A histidine, the second of an adjacent pair on a helix, stood out in this site on a Betaproteobacteria acylphosphatase, offering a nanobody both a flat ring and a hydrogen-bonding partner. All structures and binding effects described here were computed, and none was measured.

Target: MPDAPSSGAPLARHLRISGKVQGVGYRIAFEQQARTLGLAGWVRNRLDGSVEALVAGEPKAIEAIIIWSHHGPAAAQVEDVAIIDAGDTALEPGKFERLRTA

Starting nanobody: ELQLVESGGGLVQAGGSLTVSCAASGFTLSDYAMGWSRQAPGKERELVAGILNDGSTFYADTVKGRFTISRDNAKNTLYLQMNSLKPEDTAMYYCARYRTRPGGIGDGGAYWGQGTQVTVSG

This is the structural model for those sequences.
Amino acid sequence: MPDAPSSGAPLARHLRISGKVQGVGYRIAFEQQARTLGLAGWVRNRLDGSVEALVAGEPKAIEAIIIWSHHGPAAAQVEDVAIIDAGDTALEPGKFERLRTA
Amino acid sequence: ELQLVESGGGLVQAGGSLTVSCAASGFTLSDYAMGWSRQAPGKERELVAGILNDGSTFYADTVKGRFTISRDNAKNTLYLQMNSLKPEDTAMYYCARYRTRPGGIGDGGAYWGQGTQVTVSG
């Protein structure tokens, strides 16, 4: 199904980013992008070497950060961005955090 | 078969303009978010511009105000108009197709073209 046009309702997406993505400034850069785009959510490292994020906000902002996440900061080498519909996730609007590694 | 073919690169003097193109086949370009990235010698690939499914655009700070991404759906072609070119814009320019929605397992990577070289002298 194509996306509904310009709903304005917050969407949430859960991302798992794979590749050379830890130890390269990825989380800090992701956070800066999310704040610039007005997204709520969080980003963290995972023990398996991937980066995990939850983003919520305007559909256009979510699309923009997903595109950015395929690139990351200059030192990153992103191989895959898995995208999962997060459903109804309770997030504080306008708040974006870096969480501890899990 | 799915293909992205970039063209239009070349040598241009600083301050000049150039348009690069990306012809898509095997899929409808307007069904996807698309983008341009570039890679200068010895550097990592850098996102330059993107165009979303609804036609909204965004740009890296380093090119904002100078570069314009656009698409021609009838020709299934993506463009990057580059104005006020600087020597630091010298790079191989790549077209990319992105998946931005949830989907099946193992299909989360970007699809890339082979690139077109832009060289800015002076």
């Amino acid at each position: 199904m194509p996306d509904a046009p310009s709903s304005g309702a917050p969407l949430a997406r859960h991302l798992r980013i794979s590749g050379k993505v830890q130890g390269v400034g990825y989380r800090i850069a992701f956070e800066q992008q999310a704040r610039t785009l007005g997204l709520a959510g969080w980003v963290r490292n995972r023990l398996d070497g991937s980066v995990e994020a939850l983003v919520a906000g305007e559909p256009k902002a979510i699309e923009a950060i997903i595109i950015w996440s395929h690139h990351g900061p200059a030192a990153a080498q992103v191989e895959d961005v898995a995208i999962i519909d997060a459903g109804d996730t309770a997030l504080e609007p306008g708040k974006f955090e870096r969480l501890r590694t899990a | 078969e799915l293909q992205l073919v970039e063209s239009g690169g070349g040598l241009v003097q600083a301050g000049g303009s150039l348009t690069v193109s990306c012809a898509a086949s095997g899929f409808t370009l307007s069904d996807y978010a698309m983008g341009w990235s570039r890679q200068a010698p010895g550097k990592e690939r850098e996102l330059v511009a993107g165009i979303l499914n609804d036609g909204s655009t965004f740009y890296a700070d380093t090119v904002k105000g100078r570069f314009t991404i656009s698409r021609d759906n009838a020709k299934n072609t993506l463009y990057l108009q580059m104005n006020s070119l600087k020597p630091e814009d010298t790079a191989m320019y790549y077209c990319a197709r992105y998946r931005t929605r949830p989907g099946g397992i193992g299909d989360g990577g970007a699809y890339w073209g082979q690139g077109t070289q832009v060289t800015v002298s002076g």

That histidine was H71, near target residues E63, I67 and H70. Numbering is sequential along each chain rather than by an antibody scheme, and every change was made in the binder.

## Trial 1: R99K

R99 in CDR3 only grazed target I66, H70, V81 and I83. With lysine, predicted binding was essentially unchanged, and the start remained the current lead. K99 made a backbone hydrogen bond to H70, apparently to little benefit.

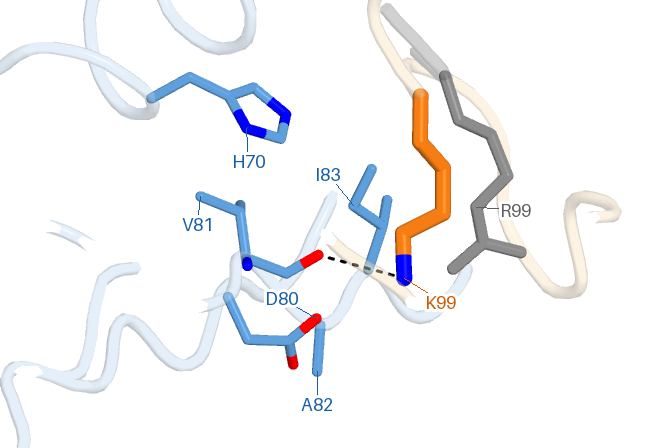
R99K near target H70, V81 and I83, with the old side chain gray, the new one orange and target residues blue. In every panel, a dashed line is a polar contact in that particular model; the text follows the consensus of the predictions, so the two can differ.

## Trial 2: Y98V/G108Y

In CDR3, Y98 lay against target I67, H70 and H71 and hydrogen-bonded to H71, while G108's backbone bonded to target D80 and V81. Predicted binding was sharply reduced, and no reliable pose emerged. Losing the ring or crowding the strand could have been responsible.

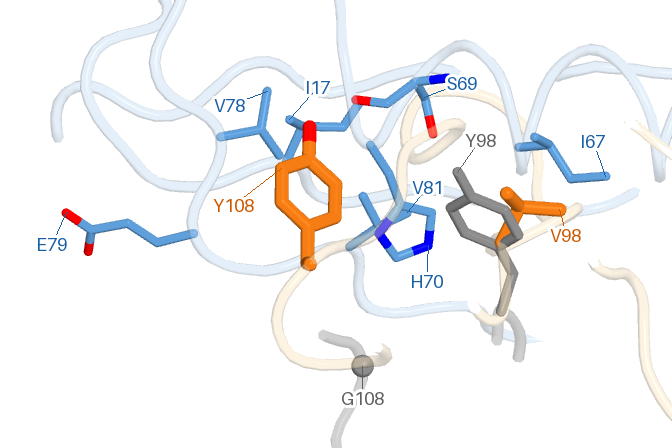
Y98V/G108Y overlaid on the earlier pose, near target I67, H70 and V81.

## Trial 3: P102L

P102 in CDR3 rested on target R13, I83, I84 and D85. Leucine left predicted binding about level and was not kept. It touched the same residues, suggesting a comparable nonpolar fit, and binder R99 gained a backbone hydrogen bond to target H70.

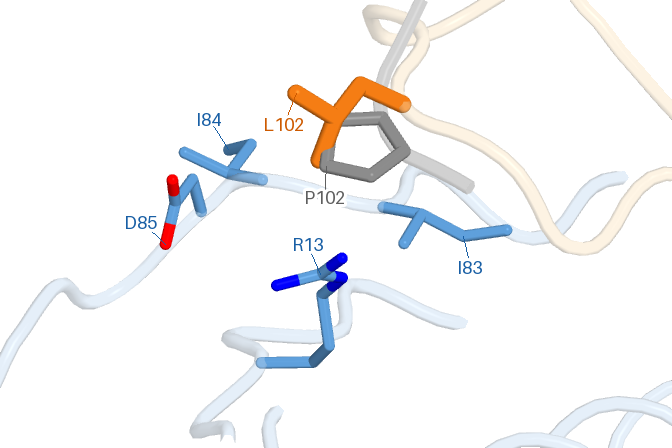
P102L beside target R13, I83, I84 and D85.

## Trial 4: Y98S

This change replaced only the tyrosine covering target I67, H70 and H71. It greatly reduced predicted binding, leaving no dependable pose. Serine retains a hydroxyl, but was probably far too short to cover that helix face.

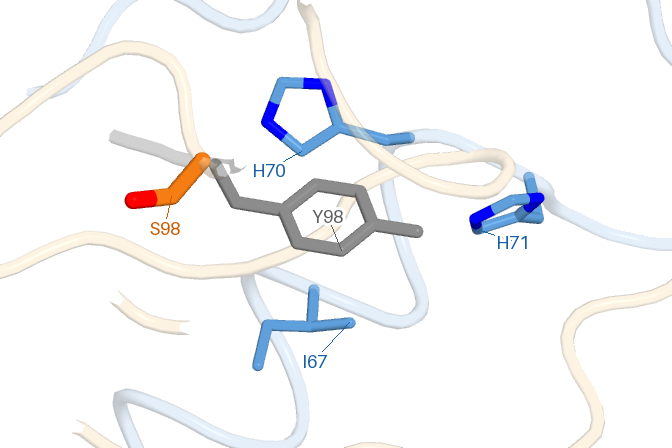
Y98S overlaid on the earlier pose, with target I67, H70 and H71.

## Trial 5: D54Y

D54 in CDR2 sat against target K60. Predicted binding fell steeply with tyrosine, and the binder could not be placed with confidence. A small acid may suit the neighboring lysine better than a bulky neutral ring, although no salt bridge had been modelled.

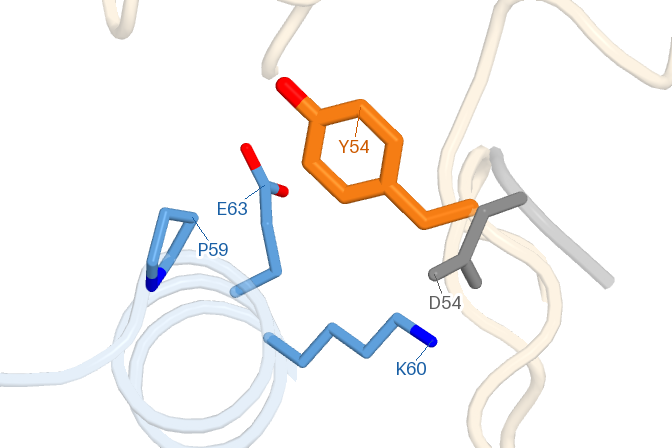
D54Y near target P59, K60 and E63.

## Trial 6: D54I/P102Y

This pair altered the aspartate beside target K60 and the proline over target R13 and I83 to D85. Predicted binding was reduced, and the pose was uncertain. Losing the acid again was a plausible cause, but its effect could not be separated from the tyrosine's.

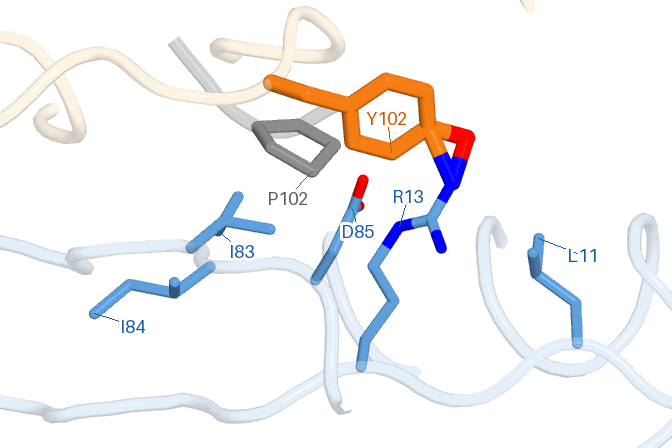
P102Y near target R13, I83, I84 and D85.

## Trial 7: F58L

F58 in CDR2 leaned on A64 and I67 of the target helix. Leucine improved predicted binding, and this variant became the current lead. L58 touched only A64, so added contact did not explain the gain; perhaps the smaller side chain fitted more easily.

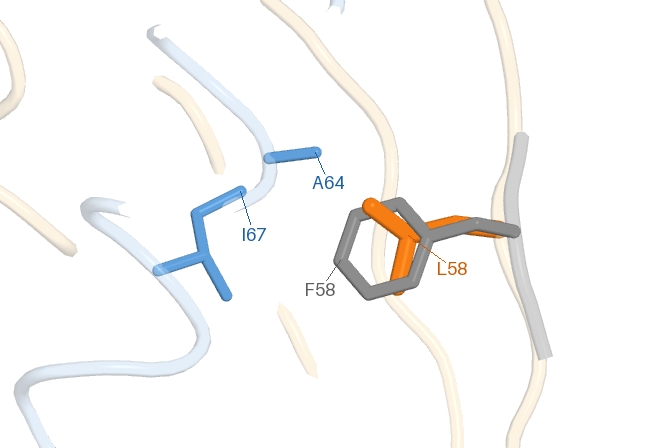
F58L beside target A64 and I67.

## Trial 8: A110L

In the current lead, A110 of CDR3 just brushed target H70. Enlarging it reduced predicted binding. L110 pressed against H70, but binder G108 lost its backbone hydrogen bond to target D80, suggesting that the bulk displaced the loop.

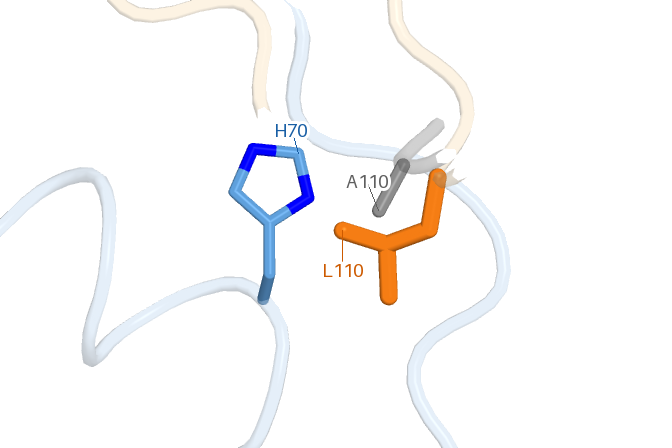
A110L beside target H70.

## Trial 9: P102R

Arginine replaced the proline spanning target R13, I83, I84 and D85. The result was reduced predicted binding. R102 formed a salt bridge with D85 but left the other residues, and the charge pair probably could not repay the lost packing.

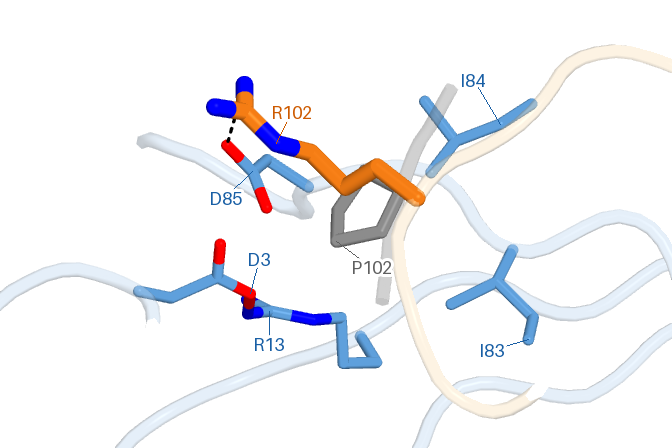
P102R with target R13, I83, I84 and D85.

## Trial 10: N53T

N53 in CDR2 touched target E63 and made a backbone hydrogen bond with it. Predicted binding improved, and N53T joined F58L in the current lead. Threonine kept those contacts and added a side-chain hydrogen bond to E63, as did binder T100. Short hydroxyl-bearing side chains seemed well placed to serve this carboxylate.

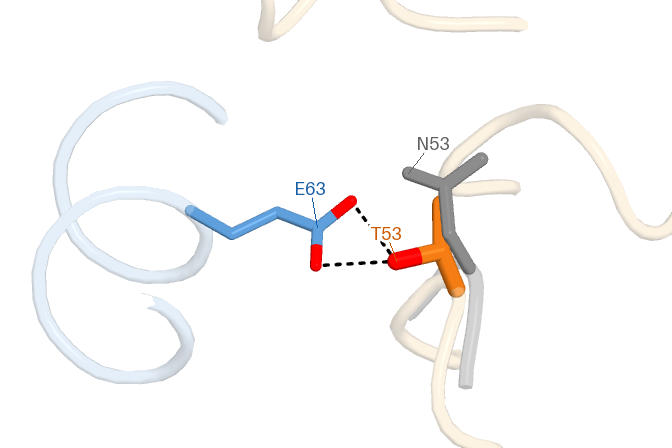
N53T beside target E63.

## Trial 11: T100Y

T100 in CDR3 lay against target E63 and I66, with its new hydrogen bond to E63. Tyrosine reduced predicted binding. It retained both packing partners but lost the bond, probably because its hydroxyl sat much farther from the backbone.

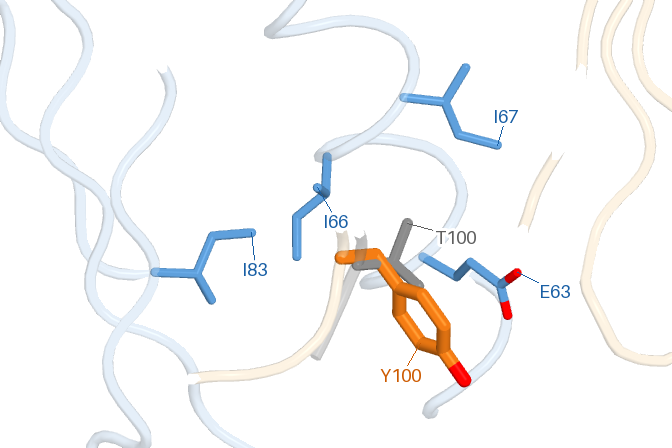
T100Y near target E63, I66 and I67.

## Trial 12: Y98Q

Glutamine took the place of the ring against target I67, H70 and H71. Predicted binding was heavily reduced, with no trustworthy pose. Glutamine can hydrogen-bond, so this result, like serine's, pointed to the aromatic surface as the important feature.

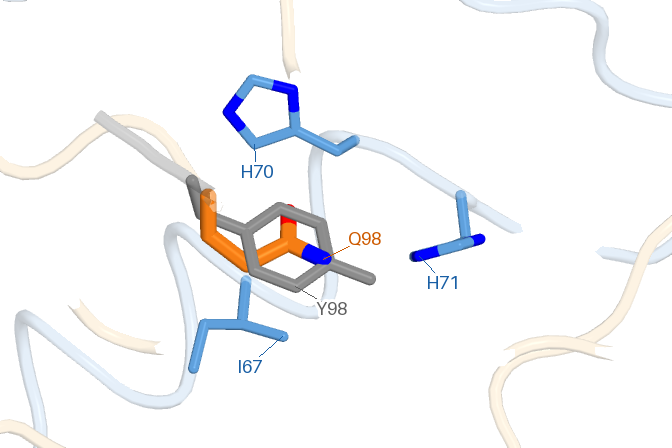
Y98Q overlaid on the earlier pose, with target I67, H70 and H71.

## Trial 13: A33K/S56Y

A33 in CDR1 nestled against target E63 and I67, while S56 in CDR2 skimmed target K60. Together the changes caused a large reduction in predicted binding, and the pose was unresolved. Lysine may have lacked room despite the nearby acid, though neither change was tested alone.

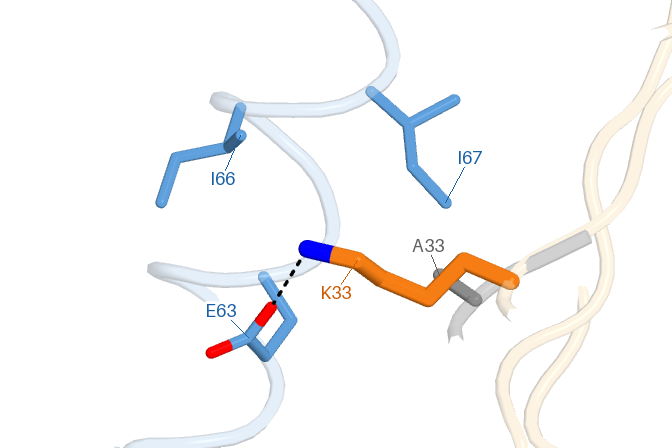
A33K near target E63, I66 and I67.

## Trial 14: Y98F/G108Q

Y98 still covered target I67, H70 and H71 and bonded to H71, and G108's backbone held target D80 and V81. Predicted binding was greatly improved, and both changes entered the current lead.

F98 kept the ring's packing without the hydrogen bond, while Q108 gave up its backbone bonds and only grazed D80. In the binder's framework, S37 now hydrogen-bonded to H71, and E44 touched and bonded to target Q77. Binder T100 lost its bond to target E63. The interface may have settled into a better arrangement around the retained ring, but neither change could be credited alone.

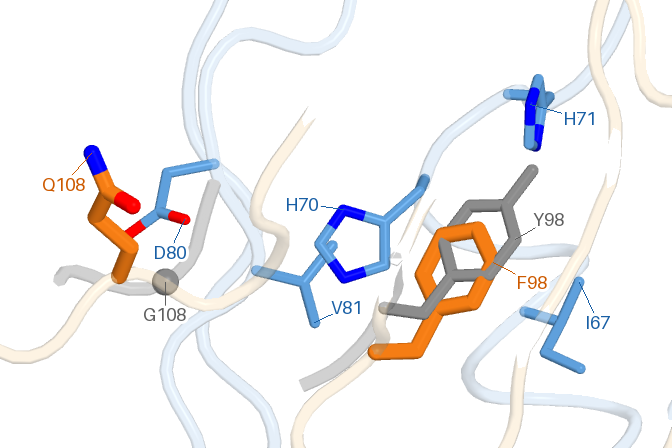
Y98F/G108Q with target I67, H70, H71, D80 and V81.

## Trial 15: T53D/R99W

T53 was hydrogen-bonded to target E63, and R99 lightly touched target I66 and I83. Predicted binding dropped far below that of the current lead, without a credible pose. Aspartate may have repelled E63, tryptophan may have crowded the interface, or both.

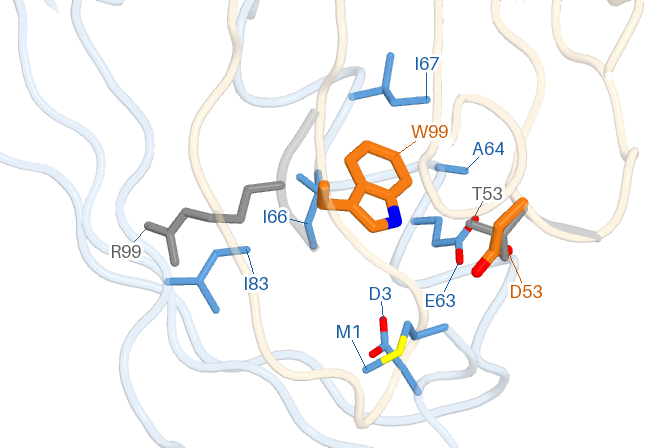
T53D/R99W overlaid on the earlier pose, near target E63, I66 and I83.

## Trial 16: D31V/G103F

D31 in CDR1 had no consistent target contact, and G103 in CDR3 scarcely reached target I83. This pair strongly reduced predicted binding. Neither new side chain added contact. Binder S37 gained packing against target H71, but binder G109 lost its backbone hydrogen bonds to target H70 and D80, hinting at a reshaped CDR3.

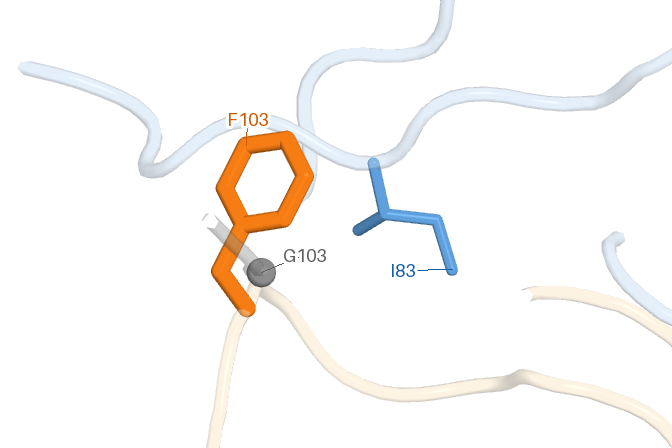
G103F beside target I83.

## Trial 17: A110L

This change was repeated in the current lead, where A110 sat against target H70. Predicted binding was severely reduced. Leucine hardly reached H70, and binder G109 lost its backbone bonds to target H70 and D80. As before, bulk here seemed to pull the neighboring backbone out of position.

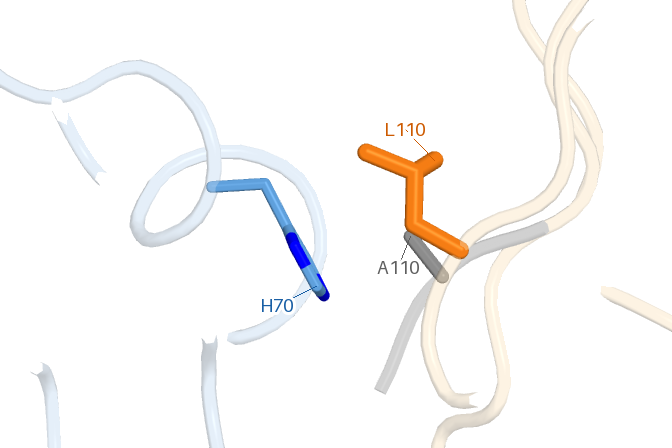
A110L next to target H70.

## Trial 18: R101N

R101 in CDR3 lay close to target R13, another positive charge. Asparagine made no appreciable difference to predicted binding and was not kept. N101 removed the like-charge pairing and hydrogen-bonded to R13, so the contacts did not explain the flat result.

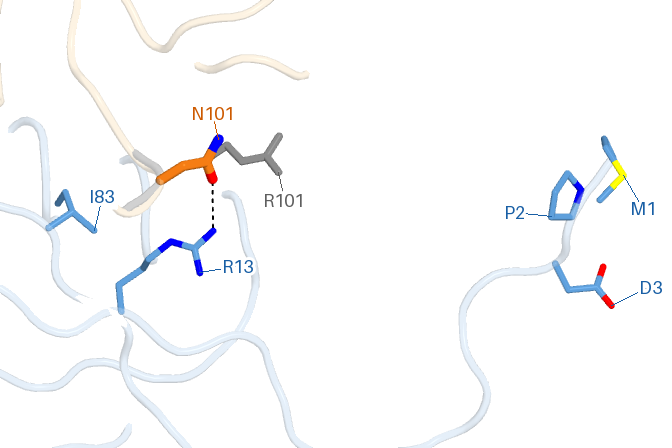
R101N near target R13 and I83.

## The final design and what the target wants

The best design carried N53T/F58L/Y98F/G108Q, with a confidently modelled interface and greatly improved predicted binding over the start.

Final nanobody: ELQLVESGGGLVQAGGSLTVSCAASGFTLSDYAMGWSRQAPGKERELVAGILTDGSTLYADTVKGRFTISRDNAKNTLYLQMNSLKPEDTAMYYCARFRTRPGGIGDQGAYWGQGTQVTVSG

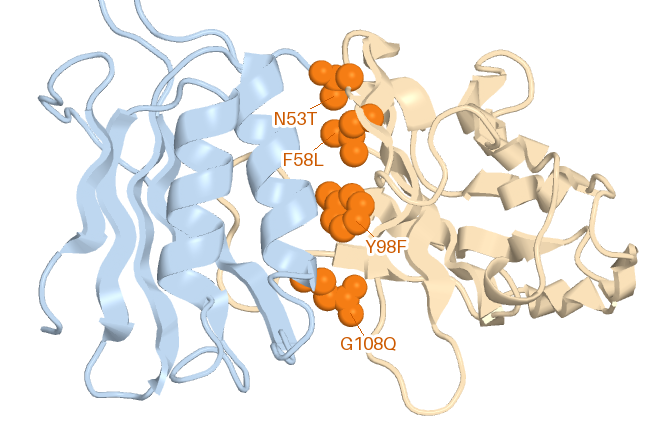
The final complex, with the target pale blue, the binder pale orange and side chains that differ from the start as orange spheres.

The predictions favored an aromatic ring at binder position 98 against target I67, H70 and H71, best as phenylalanine paired with Q108. Around target E63 they favored threonines at binder positions 53 and 100, with leucine at 58 over target A64. Proline or leucine at 102 suited the target patch of R13 and I83 to D85, and alanine at 110 preserved the nearby backbone bonds to target H70 and D80.

They disfavored small or polar nonaromatic replacements at 98, tyrosine at 54 or 100, arginine at 102 and leucine at 110. Less certainly, since the evidence came from paired changes, they also argued for keeping 33 and 103 small and for avoiding an acid at 53.